The target was a DNA-binding helix-turn-helix protein from Leptospira borgpetersenii.

Target sequence: MGKESAQARKSITSSLNVNEVVQNIKDLLEKKKVFLQKSLKEENIAKELGLNLHQLSEIVNVEFGNNFPSLINQYRIEEAKKLLLDHPEKTTSEIGSRAGFSSKSTFYMEFKKFTGTNPNAYRRKKLKSEAAFNKNI

Starting nanobody, numbered sequentially rather than by an antibody scheme: EVQLVESGGGVVQPGGSLRLSCAASGSIFGLNVMAWYRQAPGKQRELVALITGSGIIKSADSVKGRFTISRVNAKDTVYLQMNSLRPEDTALYYCYMRYFTPGSIKEYWGQGTLVTVSS

All structures here were modeled, so every effect on binding is a prediction, not a measurement.

## Candidate 1: F29L, S54T, I105W

Together, F29L, S54T and I105W were predicted to be neutral, leaving the starting nanobody as the current lead. In CDR1, Leu29 lay against target Phe114 and Thr115, as phenylalanine had. In CDR2, Thr54 kept serine's hydrogen bond to target Asn61 and also touched Asn66. In CDR3, Trp105 reached target Lys26, Glu63 and Phe64, whereas isoleucine had no stable partner. The added contact brought no net gain.

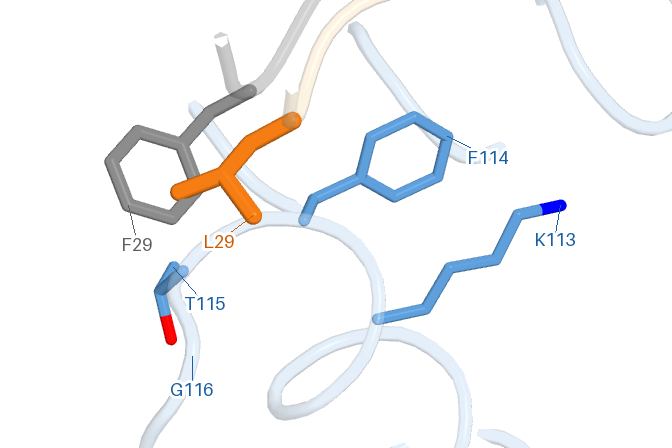
F29L is shown near target Phe114 and Thr115, with the old side chain gray, the new one orange and target residues blue. Each close-up shows one of several predicted models, with close polar atoms joined by dashes; the text follows the consensus of the predictions, so the two can differ.

## Candidate 2: S54T

Alone, S54T was also predicted to be neutral and was not kept. Threonine retains serine's hydroxyl and adds a methyl group, consistent with the preserved hydrogen bond to target Asn61 and new packing against Asn61 and Asn66.

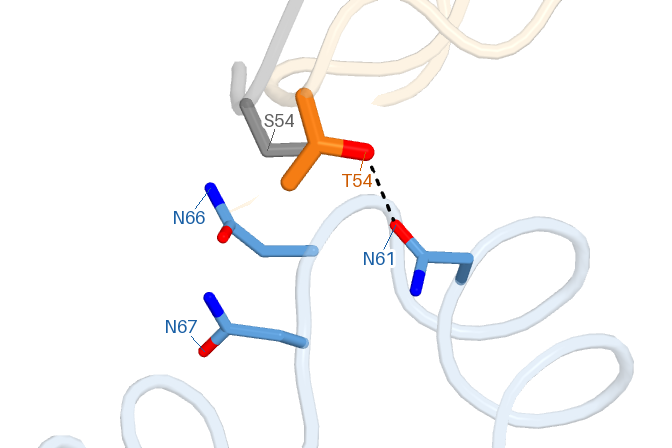
S54T is shown beside target Asn61, Asn66 and Asn67.

## Candidate 3: L31F, G53R, F100Y

The prediction for L31F, G53R and F100Y was strongly deleterious, and the complex could not be modeled reliably. In the current lead, CDR1 Leu31 nestled among target Asn66, Ser70, Leu71, Gln74 and Phe114, while CDR3 Phe100 met target Phe64, Leu71, Gln74 and Tyr75. CDR2 Gly53 formed a backbone-to-backbone hydrogen bond with target Gly65. Each mutation added bulk at a close contact, so crowding was a plausible cause.

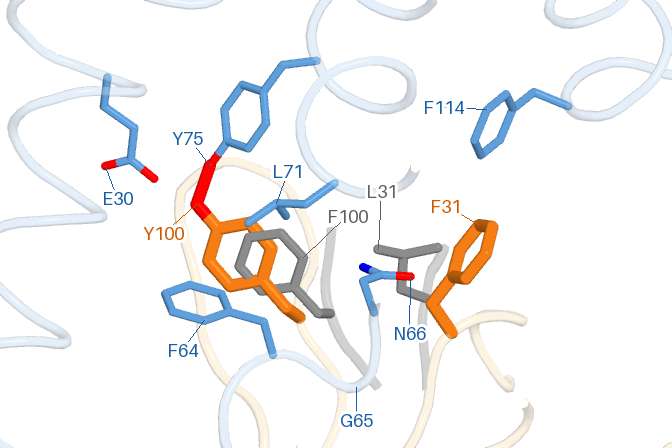
F100Y and L31F are shown with target Phe64, Leu71, Tyr75 and Phe114.

## Candidate 4: F29L, S54T, Y96F

Combining F29L, S54T and Y96F was predicted to be beneficial, and this candidate became the current lead. Binder Leu29 and Thr54 made the same contacts as in candidate 1. Y96F removed a hydroxyl from CDR3, but neither ring engaged the target steadily. The contacts therefore did not explain why this combination fared better.

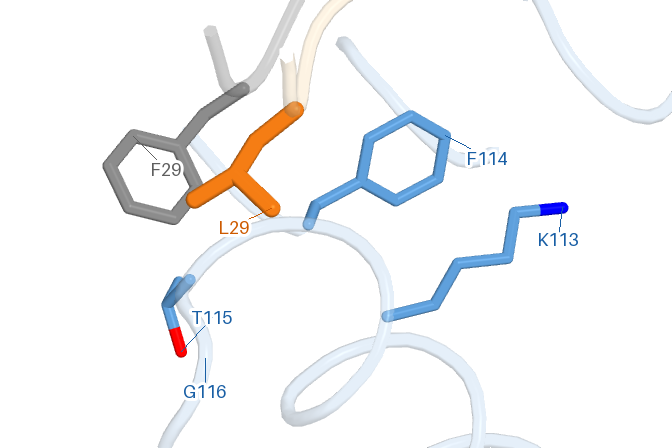
F29L is shown against target Lys113 through Gly116.

## Candidate 5: G30T

G30T was predicted to be strongly deleterious. Gly30 in CDR1 had only grazed target Gln74, yet with threonine there, no dependable binding mode emerged. Glycine fits tight spaces and allows backbone angles that a branched residue resists, so it may have mattered for clearance or loop shape.

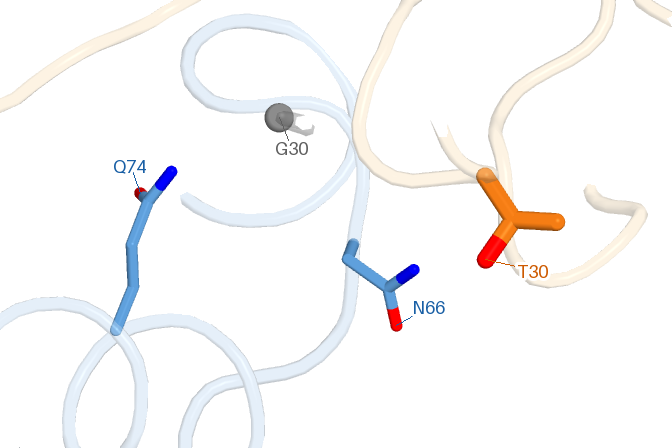
G30T is overlaid on the earlier pose, near target Asn66 and Gln74.

## Candidate 6: F100W

Enlarging a CDR3 ring through F100W had a strongly deleterious predicted effect. Binder Trp100 kept the backbone hydrogen bond to target Gln74 and the contact with Phe64, but traded packing against Leu71, Gln74 and Tyr75 for contact with Lys26. The indole was probably too large to sit where phenylalanine had.

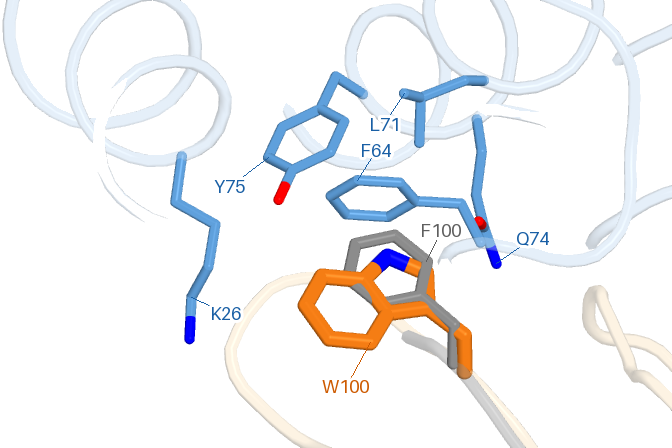
F100W is shown among target Lys26, Phe64, Leu71, Gln74 and Tyr75.

## Candidate 7: G30D, N32Y, R98H

G30D, N32Y and R98H were jointly predicted to be strongly deleterious, with no trustworthy placement of the nanobody. In the current lead, CDR3 Arg98 formed a salt bridge with target Glu63, which the shorter, mostly uncharged histidine would struggle to maintain. The CDR1 mutations replaced the sensitive Gly30 and enlarged Asn32, which had skimmed target Phe64 and Gly65. Any of these could have contributed.

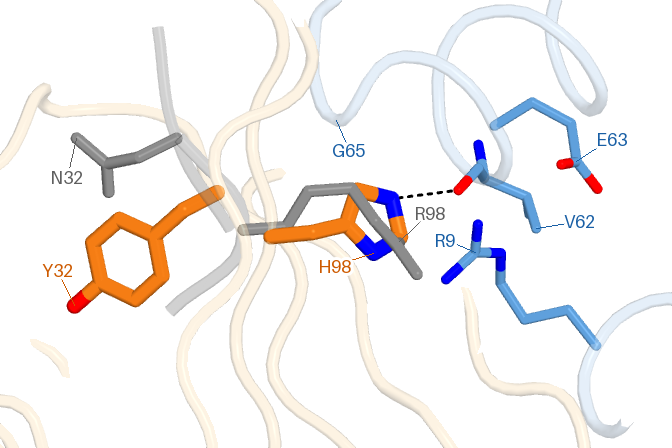
R98H and N32Y are shown with target Val62, Glu63 and Gly65.

## Candidate 8: T52Y, F100Y, P102F

A strongly deleterious effect was predicted for T52Y, F100Y and P102F, and the binding geometry was uncertain. CDR2 Thr52 had rested against target Asn61 and Gly65, and CDR3 Pro102 against target Gln74, Tyr75 and Glu78. Aromatic rings may have overfilled these sites, while binder Tyr100 brought a hydroxyl to a largely nonpolar patch.

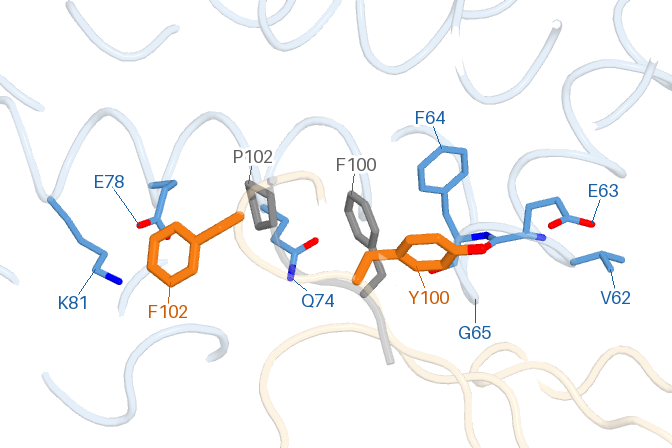
F100Y and P102F are overlaid on the earlier pose, near target Phe64, Gln74 and Glu78.

## Candidate 9: F100V

F100V was predicted to be beneficial and was carried into the current lead. Binder Val100 retained the contact with target Phe64 and the backbone hydrogen bond to Gln74, while giving up packing against Leu71, Gln74 and Tyr75. Binder Arg98 gained a hydrogen bond to the backbone of target Glu63. A compact hydrophobic residue may have let CDR3 settle more comfortably, which would also fit the result with tryptophan.

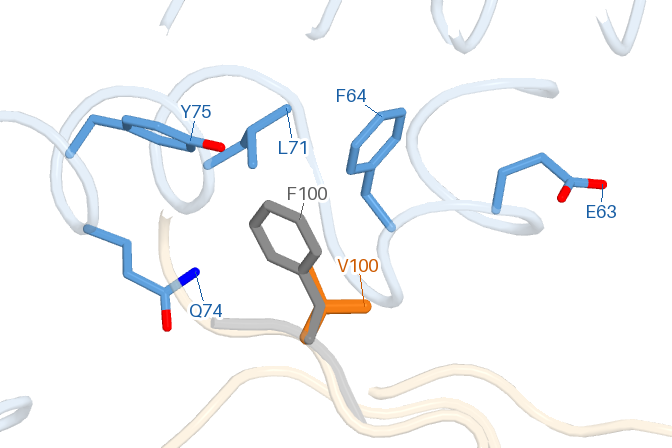
F100V is shown with target Glu63, Phe64, Leu71, Gln74 and Tyr75.

## Candidate 10: I56Q, I105W

Pairing I56Q with I105W gave a beneficial prediction, and both joined the current lead. CDR2 Gln56 lay against target Asn61, as isoleucine had. Where binder Ile105 had just brushed target Phe64, Trp105 spread across Val22, Lys26, Glu63 and Phe64. A broad indole can cover both nonpolar residues and the carbon stems of charged ones. Target Asn61 also gained a hydrogen bond from binder Thr52 and packing from binder Thr54. Neither mutation could be credited alone, especially as I105W had appeared in the neutral candidate 1.

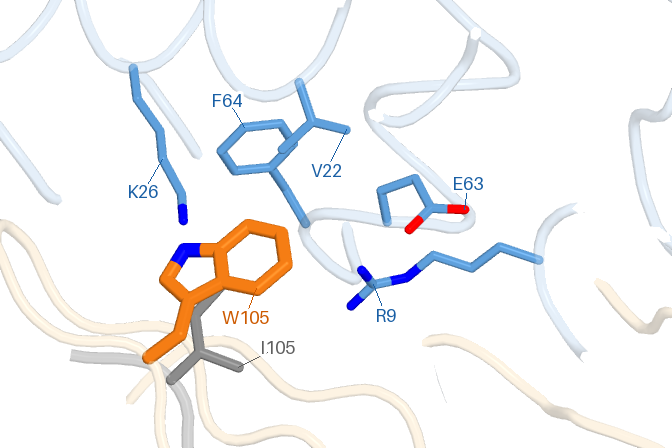
I105W is shown beside target Val22, Lys26, Glu63 and Phe64.

## Candidate 11: R98K, P102F

R98K with P102F was predicted to be strongly deleterious and yielded no reliable complex. Binder Arg98 had engaged both the carboxylate and the backbone of target Glu63. Lysine keeps the charge but lacks arginine's broad array of hydrogen-bond donors. Replacing binder Pro102 may also have loosened CDR3 or crowded target Tyr75 and Glu78.

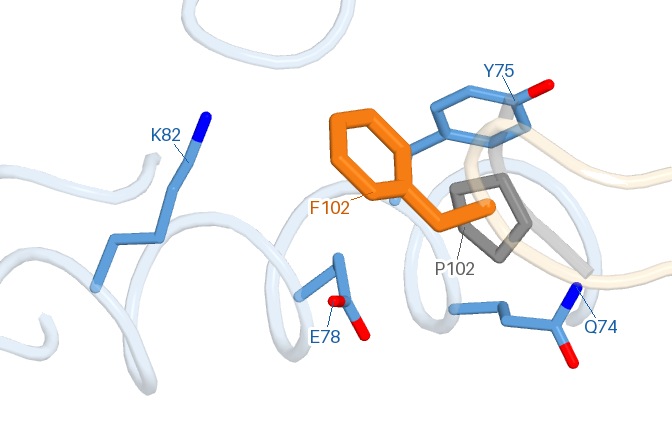
P102F is overlaid on the earlier pose, beside target Gln74, Tyr75 and Glu78.

## Candidate 12: G30Y, L31I

The CDR1 mutations G30Y and L31I were predicted to be strongly deleterious. Binder Tyr30 hydrogen-bonded to target Asn66 and leaned on Phe114, but binder Ile31 lost all of leucine's steady contacts, including a backbone hydrogen bond to target Gln74. Binder Leu29 also left target Phe114, and binder Thr52 and Thr54 stopped packing against target Asn61. The new contacts apparently could not offset this wider disruption.

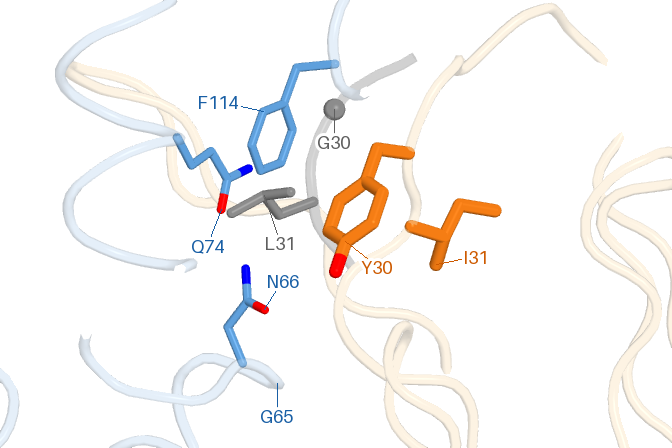
L31I and G30Y are shown near target Asn66, Gln74 and Phe114, with the old binder overlaid on the new pose.

## Candidate 13: L50F

The predicted effect of L50F was neutral, so the current lead stood. CDR2 Leu50 had scarcely reached target Val62, whereas phenylalanine packed against it. Binder Gln56 gained a hydrogen bond to target Asn61, but binder Lys58 lost its packing against target Val62. These changes may have canceled out.

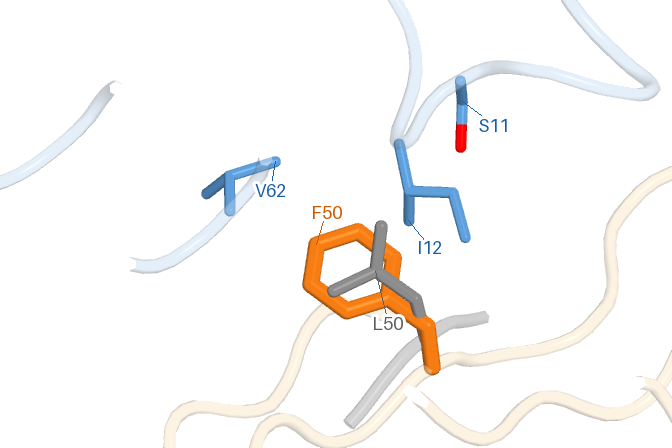
L50F is shown with target Ser11, Ile12 and Val62.

## Candidate 14: L29Y, V33F, G103P

For L29Y, V33F and G103P, the prediction was strongly deleterious, with no well-defined binding mode. The backbone of CDR3 Gly103 had hydrogen-bonded to target Glu30, and proline, which is rigid and lacks an amide hydrogen, could have prevented this. CDR1 Val33 had lightly touched target Asn61 through Glu63 and Gly65, perhaps leaving no room for a ring. Binder position 29 had already accommodated phenylalanine, so bulk there seemed a less likely cause.

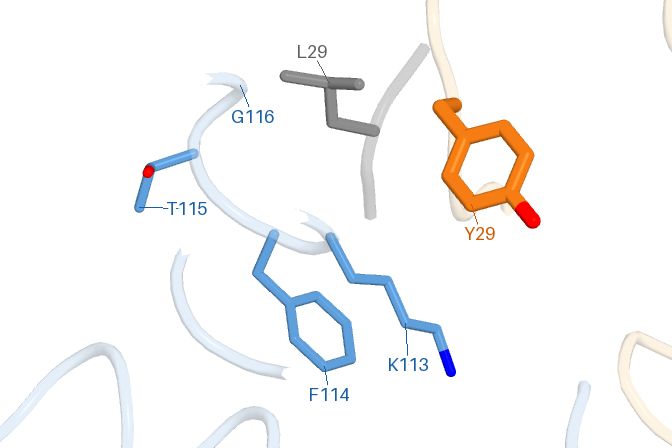
L29Y is overlaid on the earlier pose, near target Phe114 and Thr115.

## Candidate 15: L31I, W105I

L31I together with the reversion W105I was predicted to be strongly deleterious, and the nanobody's position was unresolved. The reversion removed the indole covering target Val22, Lys26, Glu63 and Phe64, although earlier leads had tolerated Ile105. That cast suspicion on L31I, as in candidate 12, without isolating it. Isoleucine branches nearer the backbone than leucine and may have fitted poorly beside target Leu71 and Phe114.

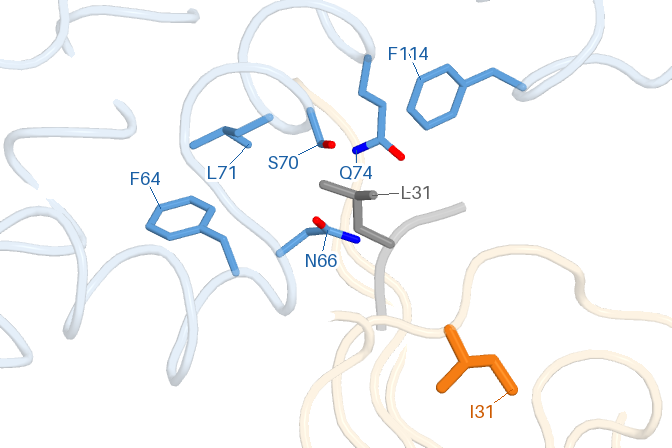
L31I is overlaid on the earlier pose, among target Asn66, Ser70, Leu71, Gln74 and Phe114.

## Candidate 16: V33P, T54S

Introducing V33P and T54S was predicted to be strongly deleterious, leaving no credible model of the complex. Serine at binder position 54 had hydrogen-bonded to target Asn61 and matched threonine in candidate 2. The likelier cause was therefore binder Pro33, which could have distorted the backbone at the end of CDR1.

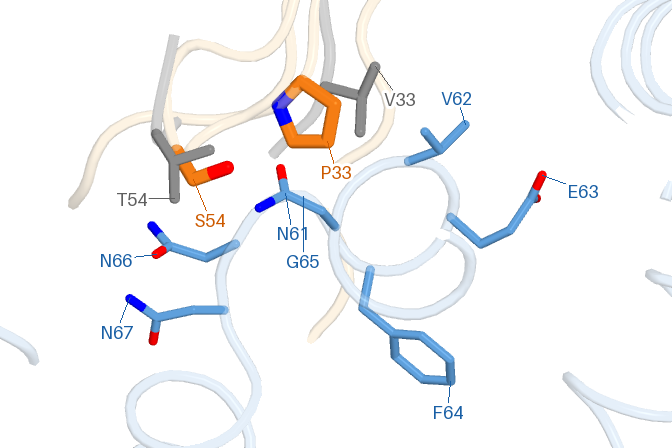
T54S and V33P are overlaid on the earlier pose, along target Asn61 through Asn67.

## Candidate 17: G53Y, F96W

G53Y plus F96W drew a strongly deleterious prediction, and no new contacts could be assigned with confidence. A ring replacing binder Gly53 could have blocked the close backbone approach to target Gly65. Binder Phe96 had no consistent target partner, so any harm from tryptophan there may have arisen within the nanobody.

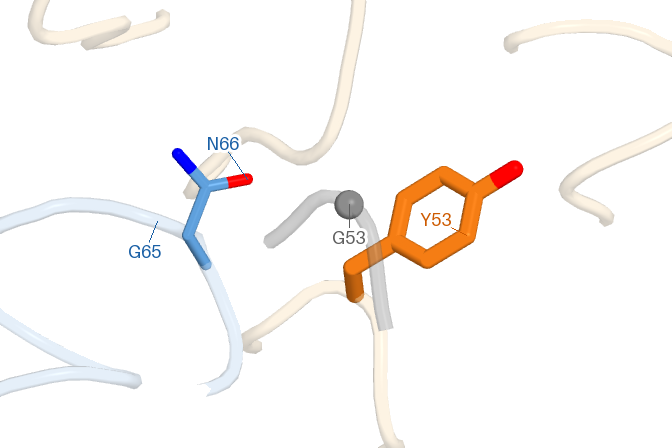
G53Y is shown next to target Gly65 and Asn66.

## Candidate 18: N32E, V100E

N32E and V100E were together predicted to be strongly deleterious, and the bound arrangement remained uncertain. Binder Val100 had packed against target Phe64, which binder Asn32 had touched only lightly. Glutamates there would probably be costly to bury and might be repelled by target Glu63.

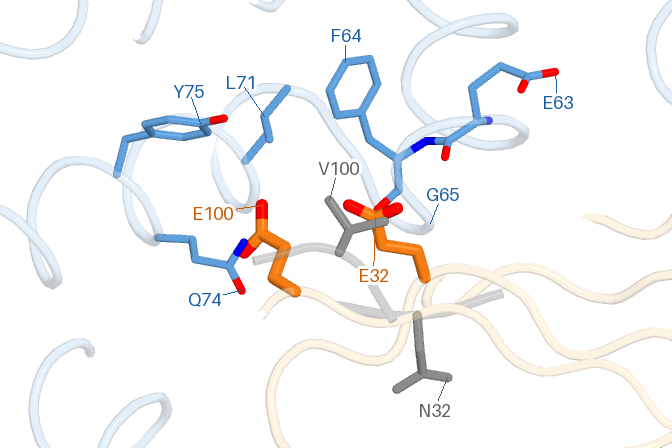
V100E and N32E are overlaid on the earlier pose, near target Glu63, Phe64 and Gly65.

## The resulting design

Candidate 10 was the best overall, carrying F29L, S54T, I56Q, Y96F, F100V and I105W. Together these mutations were predicted to be strongly beneficial relative to the start, and the interface was modeled with confidence.

Final sequence: EVQLVESGGGVVQPGGSLRLSCAASGSILGLNVMAWYRQAPGKQRELVALITGTGQIKSADSVKGRFTISRVNAKDTVYLQMNSLRPEDTALYYCFMRYVTPGSWKEYWGQGTLVTVSS

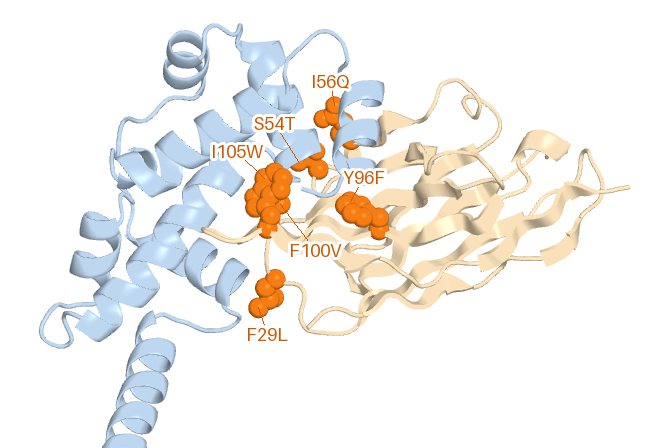
The final complex is shown with the target pale blue, the binder pale orange and the side chains that differ from the start as orange spheres.

## What the target wants from a binder

The predictions favored hydrophobic side chains sized to their sites. On the binder, these were Leu31 against target Leu71 and Phe114, leucine or phenylalanine at 29 beside target Phe114, a compact Val100 on target Phe64, and Pro102 against target Tyr75. A broad Trp105 fitted by target Val22 and Lys26, and was favored in combination with Gln56.

The preferred models also kept polar anchors. The binder's small hydroxyl-bearing Thr52 and Thr54 hydrogen-bonded to target Asn61, and its positive Lys58 and Arg98 paired with target Glu58 and Glu63, respectively. The binder backbone bonded to target Gln74 from positions 31 and 100, to target Gly65 from Gly53, and to target Glu30 from Gly103.

The predictions argued most directly against threonine in place of binder Gly30 and tryptophan at 100. Combined mutations also suggested avoiding replacement of binder Leu31, Gly53, Arg98, Pro102 or Gly103, rings at 32, 33 or 52, and negative charge near target Phe64.